# Nanobody design against a Caldanaerobius ArsR-family transcriptional regulator

Target sequence: MPDIQELKVKLFKGFSDYTRLSIVEALKKREKTVSELVEEIGSTQANISGHLRCLKEWGILGSRQEGRNIYYFIQDKKILDILKTADAVIANFIESLYKNSKVQPSL

Starting nanobody, numbered sequentially along the chain: QVQLQESGGGLVQAGGSLRLSCAASGSLFKNSPMGWYRQAPGKQRELVAVIVNTIIVPADSVKGRFTISRDNAKNTVYLQMDSLRPEDTAVYYCNAKLSLFAEEQYWGQGTQVTVSS

Predicted complex (target, then binder):
Amino acid sequence: MPDIQELKVKLFKGFSDYTRLSIVEALKKREKTVSELVEEIGSTQANISGHLRCLKEWGILGSRQEGRNIYYFIQDKKILDILKTADAVIANFIESLYKNSKVQPSL
Amino acid sequence: QVQLQESGGGLVQAGGSLRLSCAASGSLFKNSPMGWYRQAPGKQRELVAVIVNTIIVPADSVKGRFTISRDNAKNTVYLQMDSLRPEDTAVYYCNAKLSLFAEEQYWGQGTQVTVSS
Repeated sequence: MPDIQELKVKLFKGFSDYTRLSIVEALKKREKTVSELVEEIGSTQANISGHLRCLKEWGILGSRQEGRNIYYFIQDKKILDILKTADAVIANFIESLYKNSKVQPSL
Repeated sequence: QVQLQESGGGLVQAGGSLRLSCAASGSLFKNSPMGWYRQAPGKQRELVAVIVNTIIVPADSVKGRFTISRDNAKNTVYLQMDSLRPEDTAVYYCNAKLSLFAEEQYWGQGTQVTVSS
């Protein structure tokens, strides 16, 4: 039986992949099918489908079937708030890199 | 590889606005850092603002007055300069790196911005 720490670890592991983050970004405005995500992200259908299964298993995405199509969507808007906060942390890191670097033009 | 072309500089009165543009050609990616530096006469070149993908980092001296933005379709970065002051007078240079940790940098030729009192 996983405790809360184990659930947090699994949640963050769900975000710890470039393709999975790209999928979440692609779904910010609307739900999409696997085919739409493949076309937008540029990976293989097998790779996208595997990542979607992972994201759904961890409650980051939901899905619904409409006819022959399966649509994926962001389960909870708080997922986007987590990513926005991560962006703010990254902005501070970038600022520190530029404050510590030397920059000189080529002559 | 990468060539940068600035435009939009000129003479403007204090309190005025200018918009600088930097068009990039070559192999830049949306995650490639791009930014603006400036150099006033007798001073060292200093960072004005940098953008990496959607993350914006302005220098403290221009925060709230200058805004950096990026149009990936045009491969162009912009610097909107509002509430200009005479101390903003400098040559403004566009800068790019292929990635955040890359050491090699690319520079434009510079565009003069002069703010009269």

All structures and binding effects described here were computed rather than measured.

## Ile55Met/Leu100Asn

The nanobody's Ile55, in CDR2, packed against target Ile90, Ala91 and Ile94, while its Leu100, in CDR3, lay against target Ile94 and Leu97. Introducing Ile55Met/Leu100Asn gave much looser predicted binding. The variant had no reliable pose, so its contacts were unknown. A polar amide and a longer, flexible side chain may have fitted this hydrophobic helix poorly.

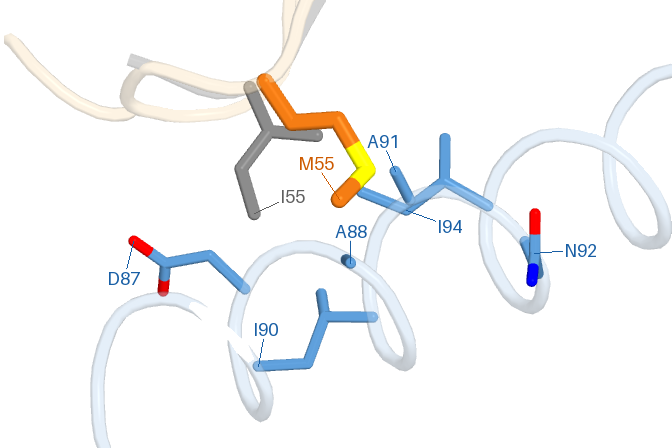
Ile55Met overlaid on the earlier pose near target Ile90, Ala91 and Ile94, with the old side chain gray, the new one orange and target residues blue. In every panel, a dashed line is a polar contact in that particular model; the text follows the consensus of the predictions, so the two can differ.

## Pro33Gln/Val50Ala/Val52Phe/Gln105Ser

In CDR2, Val50 rested on target Tyr98 and Val52 on target Ile94. Pro33 in CDR1 grazed that tyrosine, and Gln105 in CDR3 grazed target Val103. The four replacements greatly weakened predicted affinity. No dependable pose emerged, but shrinking one valine and enlarging the other could have spoiled the fit.

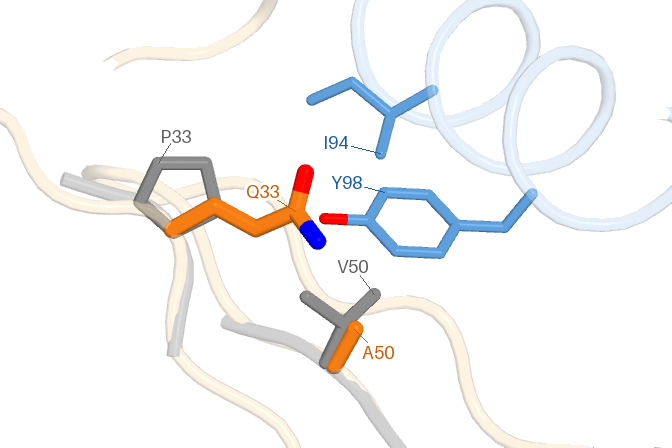
Pro33Gln/Val50Ala overlaid on the earlier pose near target Ile94 and Tyr98.

## Leu100Asp/Phe101Leu

The nanobody's Leu100 covered target Ile94 and Leu97, and its Phe101 covered target Phe93 and Leu97. Modelled binding after both replacements was far weaker, with no trustworthy pose. Burying a carboxylate against hydrocarbon is costly, and losing the aromatic ring may have added to the penalty.

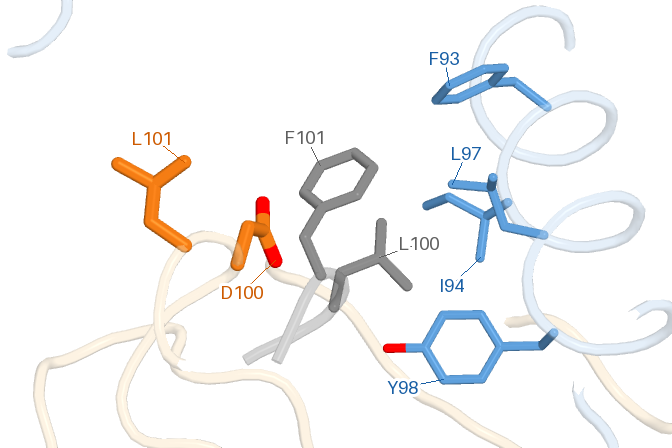
Leu100Asp/Phe101Leu near target Phe93, Ile94 and Leu97.

## Val57Ala/Phe101Met

Val57 in CDR2 sat against target Ile94 and Glu95, and Phe101 in CDR3 against target Phe93 and Leu97. With alanine and methionine installed, the nanobody was an inferior predicted binder, and its placement was uncertain. Both side chains remained nonpolar, which suggested that size and shape also mattered.

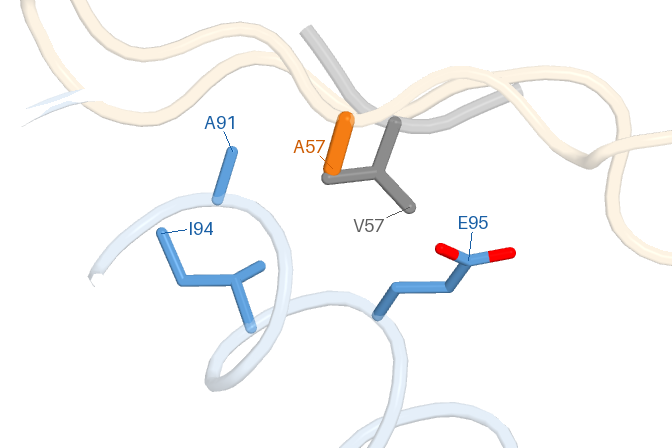
Val57Ala near target Ala91, Ile94 and Glu95.

## Pro33Gly/Val50Ala/Leu100Phe/Phe101Thr

The nanobody's Pro33 and Val50 met target Tyr98, while its Leu100 and Phe101 spanned target Phe93, Ile94 and Leu97. The variant was computed to bind less well than the current lead and had no convincing pose. Moving the aromatic ring one position earlier apparently did not make up for three smaller side chains.

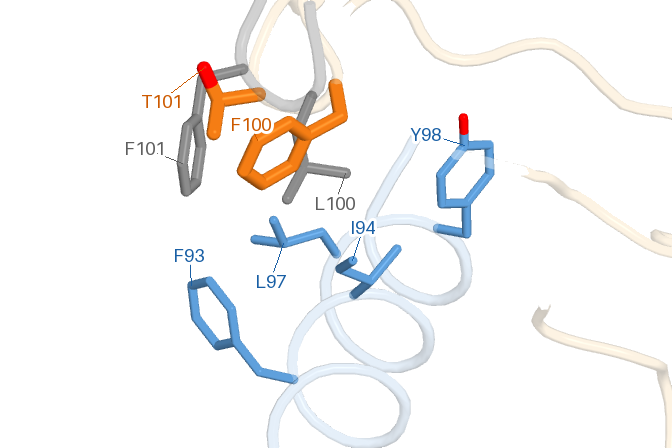
Leu100Phe/Phe101Thr near target Phe93, Ile94 and Leu97.

## Pro33Ile/Gln105Ser

Both nanobody residues made only glancing contacts, Pro33 with target Tyr98 and Gln105 with target Val103. Introducing the pair loosened predicted binding and left the pose unresolved. Such light contacts hardly explained the loss, although proline may have helped shape CDR1.

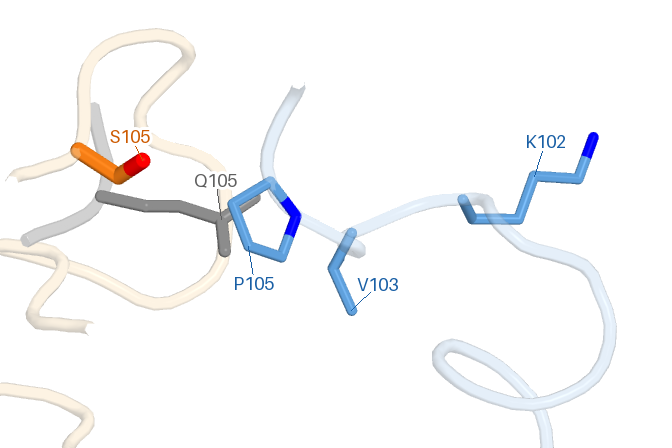
Gln105Ser near target Lys102, Val103 and Pro105.

## Val50Thr/Phe101Met

The nanobody's Val50 packed against target Tyr98, and its Phe101 against target Phe93 and Leu97. These replacements weakened computed affinity, and no reliable pose was found. Threonine has valine's shape but trades a methyl for a hydroxyl, while methionine lacks a flat ring, so either could have impaired packing.

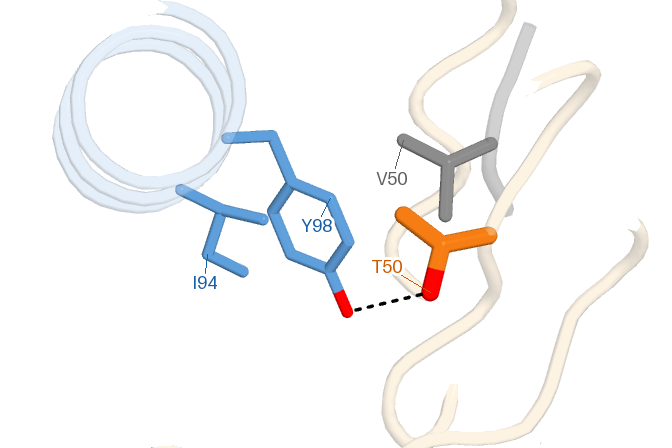
Val50Thr near target Ile94 and Tyr98.

## Val50Glu/Val52Ile/Leu100Thr/Gln105Tyr

On the nanobody, Val50 contacted target Tyr98, Val52 and Leu100 shared target Ile94, Leu100 also reached target Leu97, and Gln105 brushed target Val103. Predicted binding after these replacements was much weaker, without a credible pose. Placing a charge against the tyrosine ring was one plausible cause.

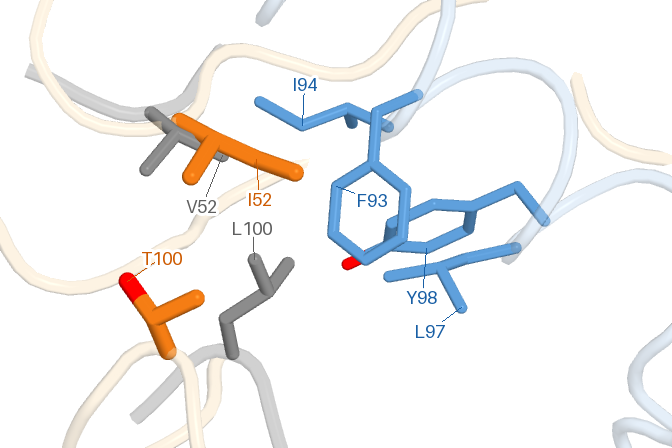
Val52Ile/Leu100Thr overlaid on the earlier pose near target Ile94, Leu97 and Tyr98.

## Asn53Tyr/Ile56Val/Lys97Arg/Leu100Val

Asn53 and Ile56 in CDR2 had no consistent target contact. In CDR3, Lys97 grazed target Tyr98, and Leu100 packed against target Ile94 and Leu97. With all four replacements installed, the nanobody was a superior predicted binder and became the current lead.

The new Arg97 packed against target Tyr98 and hydrogen-bonded to target Ser101. Val100 gave up leucine's packing but formed a backbone hydrogen bond with that same tyrosine. Val56 brushed target Ala91, and Tyr53 made no lasting contact.

Elsewhere, the nanobody's Pro33, Arg45 and Val57 gained packing against target Tyr98, Val103 and Ala91, respectively. Its Leu47 left target Tyr98, its Ile55 left target Ile94, and its Asp60 lost a salt bridge to target Lys99. Arginine's flat guanidinium group suits aromatic rings, so a better grip on the tyrosine was a plausible explanation, though no replacement was tested alone.

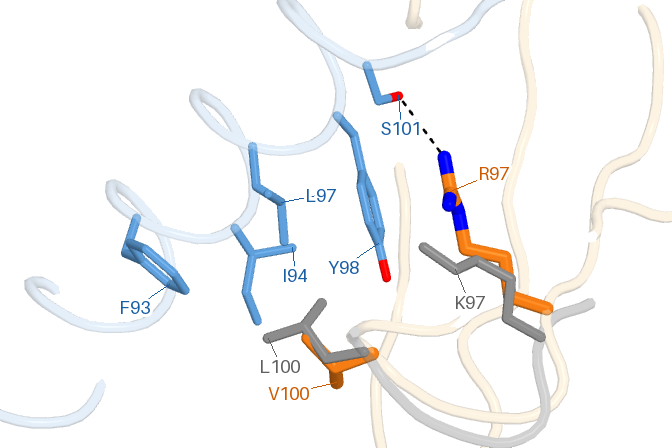
Lys97Arg/Leu100Val near target Ile94, Leu97, Tyr98 and Ser101.

## Ile55Val/Glu103Lys

The nanobody's Ile55 now rested on target Asp87, Ile90 and Ala91, while its Glu103, in CDR3, had no stable contact. This variant was predicted to bind better than the current lead and replaced it.

Val55 kept all the same partners, and Lys103 made no stable contact either. The nanobody's Thr54 gained a hydrogen bond to target Asp87, while its Val52 lost packing against target Ile94. The shorter side chain may have let CDR2 settle toward the aspartate, but the charge reversal could also have contributed.

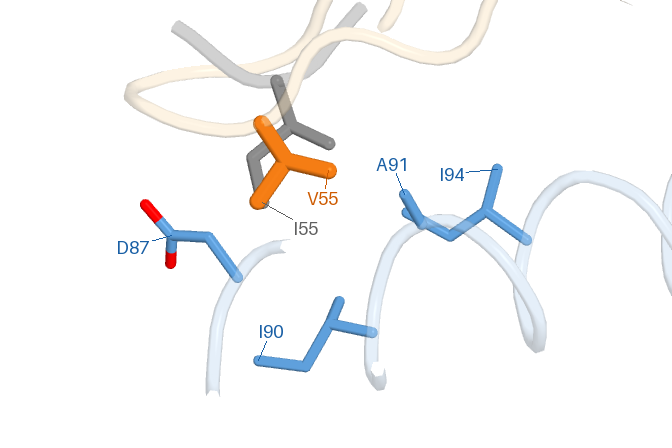
Ile55Val near target Asp87, Ile90 and Ala91.

## Val50Phe/Val55His/Asn95Arg/Ser99Tyr

The nanobody's Val50 packed against target Tyr98, and its Val55 against target Asp87, Ile90 and Ala91. In CDR3, Ser99 skimmed the tyrosine and Asn95 had no regular partner. Introducing these replacements gave far looser modelled binding and no dependable pose. Every side chain grew, so crowding was a likely cause.

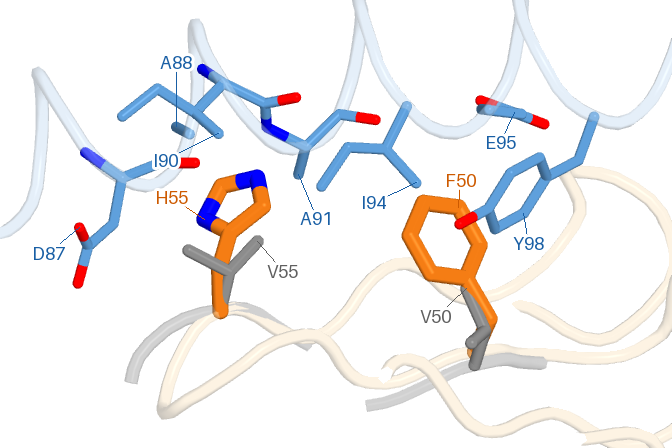
Val50Phe/Val55His overlaid on the earlier pose near target Asp87, Ile90, Ala91 and Tyr98.

## Val50Trp/Thr54Pro

In CDR2, Val50 lay against target Tyr98, and Thr54 hydrogen-bonded to target Asp87. The replacements sharply weakened predicted affinity, leaving the pose in doubt. Tryptophan may have been too bulky, and proline has neither a hydroxyl nor a backbone NH to offer a carboxylate.

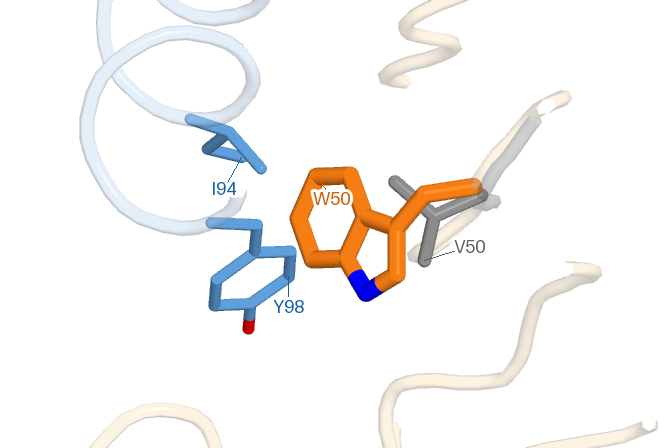
Val50Trp overlaid on the earlier pose near target Ile94 and Tyr98.

## Asn31Trp/Arg97Tyr

Asn31 in CDR1 lightly touched target Tyr18, and Arg97 in CDR3 packed against target Tyr98. Computed binding after the two replacements was much weaker, with no settled pose. A rigid ring may not have reproduced arginine's flexible reach, or the tryptophan may have crowded the interface edge.

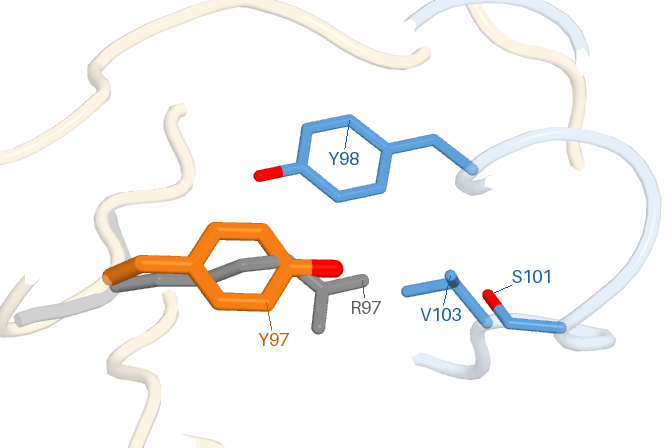
Arg97Tyr overlaid on the earlier pose near target Tyr98, Ser101 and Val103.

## Thr54Val/Val57Ile

The nanobody's Thr54 hydrogen-bonded to target Asp87, and its Val57 fitted against target Ala91, Ile94 and Glu95. With valine and isoleucine installed, it was a markedly inferior predicted binder that could not be placed reliably. These modest changes removed a hydroxyl beside the aspartate and added bulk at a possibly snug site, and either could have mattered.

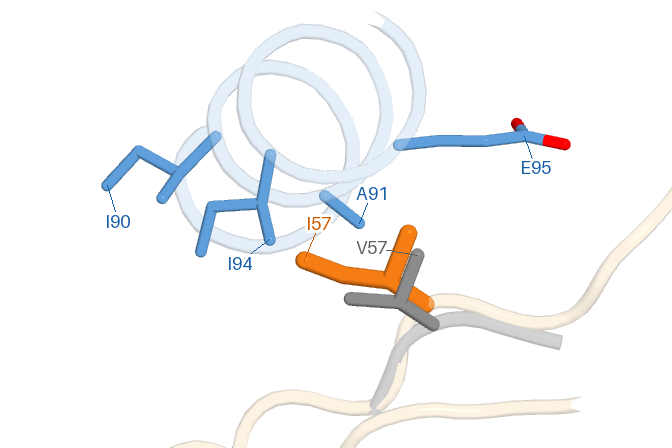
Val57Ile overlaid on the earlier pose near target Ala91, Ile94 and Glu95.

## Val50His/Val56Ile/Val100Pro/Phe101Trp

The nanobody's Val50 packed against target Tyr98, with which its Val100 made a backbone hydrogen bond. Its Val56 brushed target Ala91, and its Phe101 covered target Phe93 and Leu97. The variant was predicted to bind far worse than the current lead and lacked a credible pose. Proline may have distorted the CDR3 backbone, and the larger rings may have clashed.

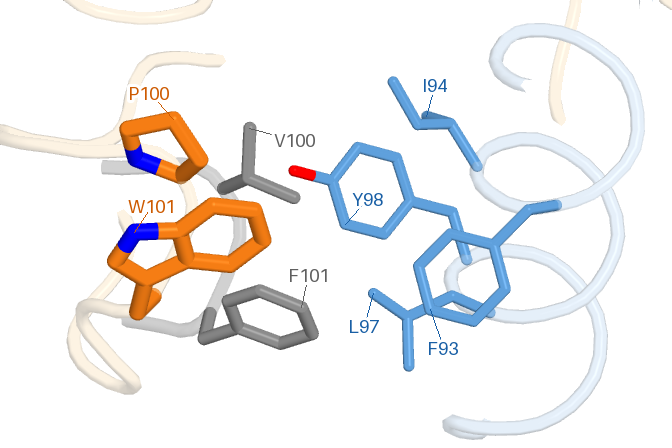
Val100Pro/Phe101Trp overlaid on the earlier pose near target Phe93, Leu97 and Tyr98.

## Thr54Asn/Val55Ile/Pro58Asp/Arg97Lys

In CDR2, Thr54 hydrogen-bonded to target Asp87, Val55 rested on target Asp87, Ile90 and Ala91, and Pro58 grazed target Glu95. Arg97 in CDR3 lay against target Tyr98. Introducing the set gave much looser predicted binding and no trustworthy pose. It reversed two replacements from earlier gains, and the new aspartate may have been repelled by the target's glutamate.

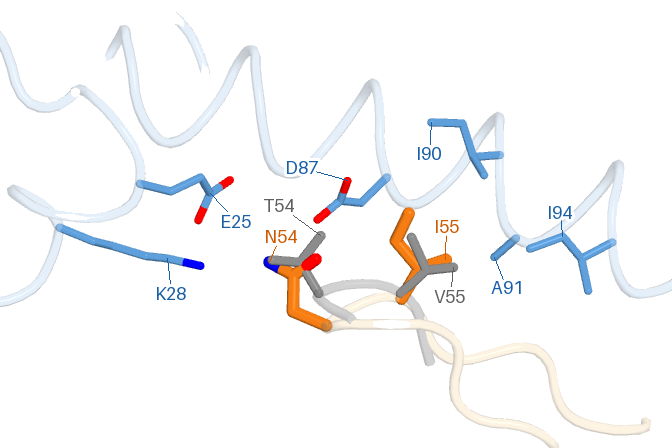
Thr54Asn/Val55Ile overlaid on the earlier pose near target Glu25, Asp87, Ile90 and Ala91.

## Phe29Ser/Pro58Thr

Phe29 in CDR1 had no persistent target contact, and Pro58 in CDR2 just reached target Glu95. The pair improved predicted affinity, and the variant became the current lead.

Ser29 likewise had no lasting partner, and Thr58 still only grazed the glutamate. However, the nanobody's Val100 gained packing against target Ile94, and its Asp60 no longer sat near the like-charged target Glu95. The benefit was therefore probably indirect, perhaps from a small shift in the loops.

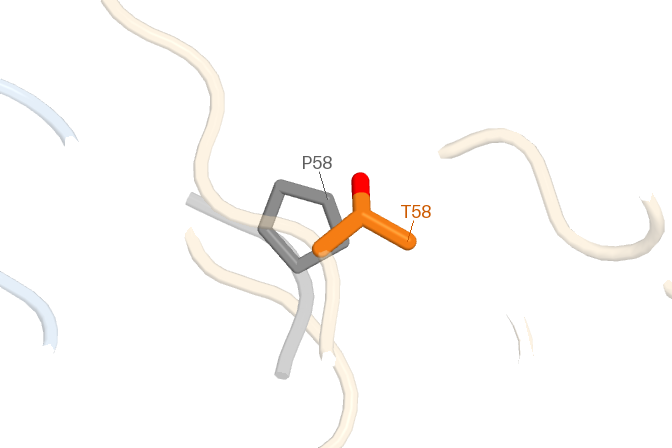
Close-up of Pro58Thr, with no target residue near enough to be drawn.

## Tyr53Trp/Ala59Tyr/Arg97His/Phe101Trp

In CDR2, Tyr53 now skimmed target Glu25, and Ala59 skimmed target Glu95. In CDR3, Arg97 packed against target Tyr98, and Phe101 against target Phe93 and Leu97. Modelled binding after these replacements was far weaker, and the pose was unreliable. Histidine lacks arginine's reach, and the other side chains may have outgrown the available space.

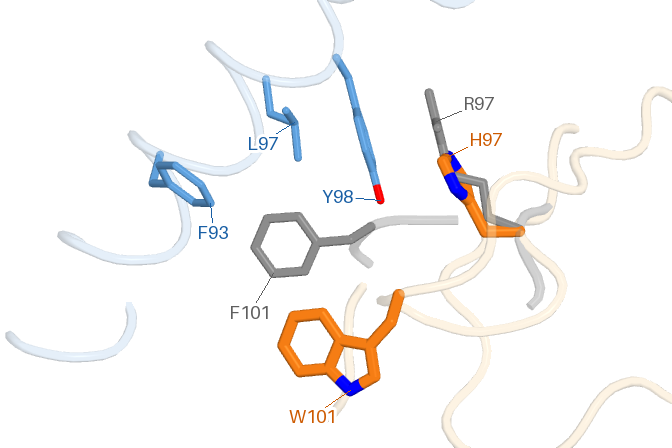
Arg97His/Phe101Trp overlaid on the earlier pose near target Phe93, Leu97 and Tyr98.

## What the predictions favored

The best design carried Phe29Ser/Asn53Tyr/Ile55Val/Ile56Val/Pro58Thr/Lys97Arg/Leu100Val/Glu103Lys. It was predicted to bind far better than the starting nanobody, with a confidently modelled interface.

Final sequence: QVQLQESGGGLVQAGGSLRLSCAASGSLSKNSPMGWYRQAPGKQRELVAVIVYTVVVTADSVKGRFTISRDNAKNTVYLQMDSLRPEDTAVYYCNARLSVFAKEQYWGQGTQVTVSS

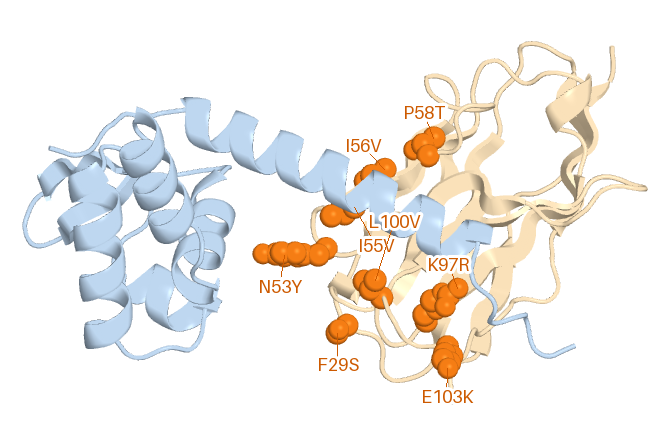
The whole final complex, with the target pale blue, the nanobody pale orange and the side chains that differ from the start as orange spheres.

The interface centered on the target's helical stretch from Asp87 to Tyr98. Around target Tyr98, the predictions favored the nanobody's compact Pro33 and Val50, its long, flat-tipped Arg97, and a backbone hydrogen bond involving its Val100, which also packed against target Ile94. Target Phe93 and Leu97 were best served by phenylalanine at nanobody position 101.

In CDR2, the predictions favored small, branched, nonpolar side chains: Val55 against target Asp87, Ile90 and Ala91, and Val57 against target Ala91, Ile94 and Glu95. The nanobody's Thr54 supplied a small polar group, hydrogen-bonding to target Asp87 and packing against target Glu25, while framework Leu47 rested on target Glu95.

Because replacements always came in groups, the cautions are inferences. The predictions argued against shrinking, enlarging or polarizing the nanobody's Val50, exchanging its Phe101, placing polar side chains or proline at its position 100, removing its Thr54 hydroxyl, and bringing acidic groups near target Glu95.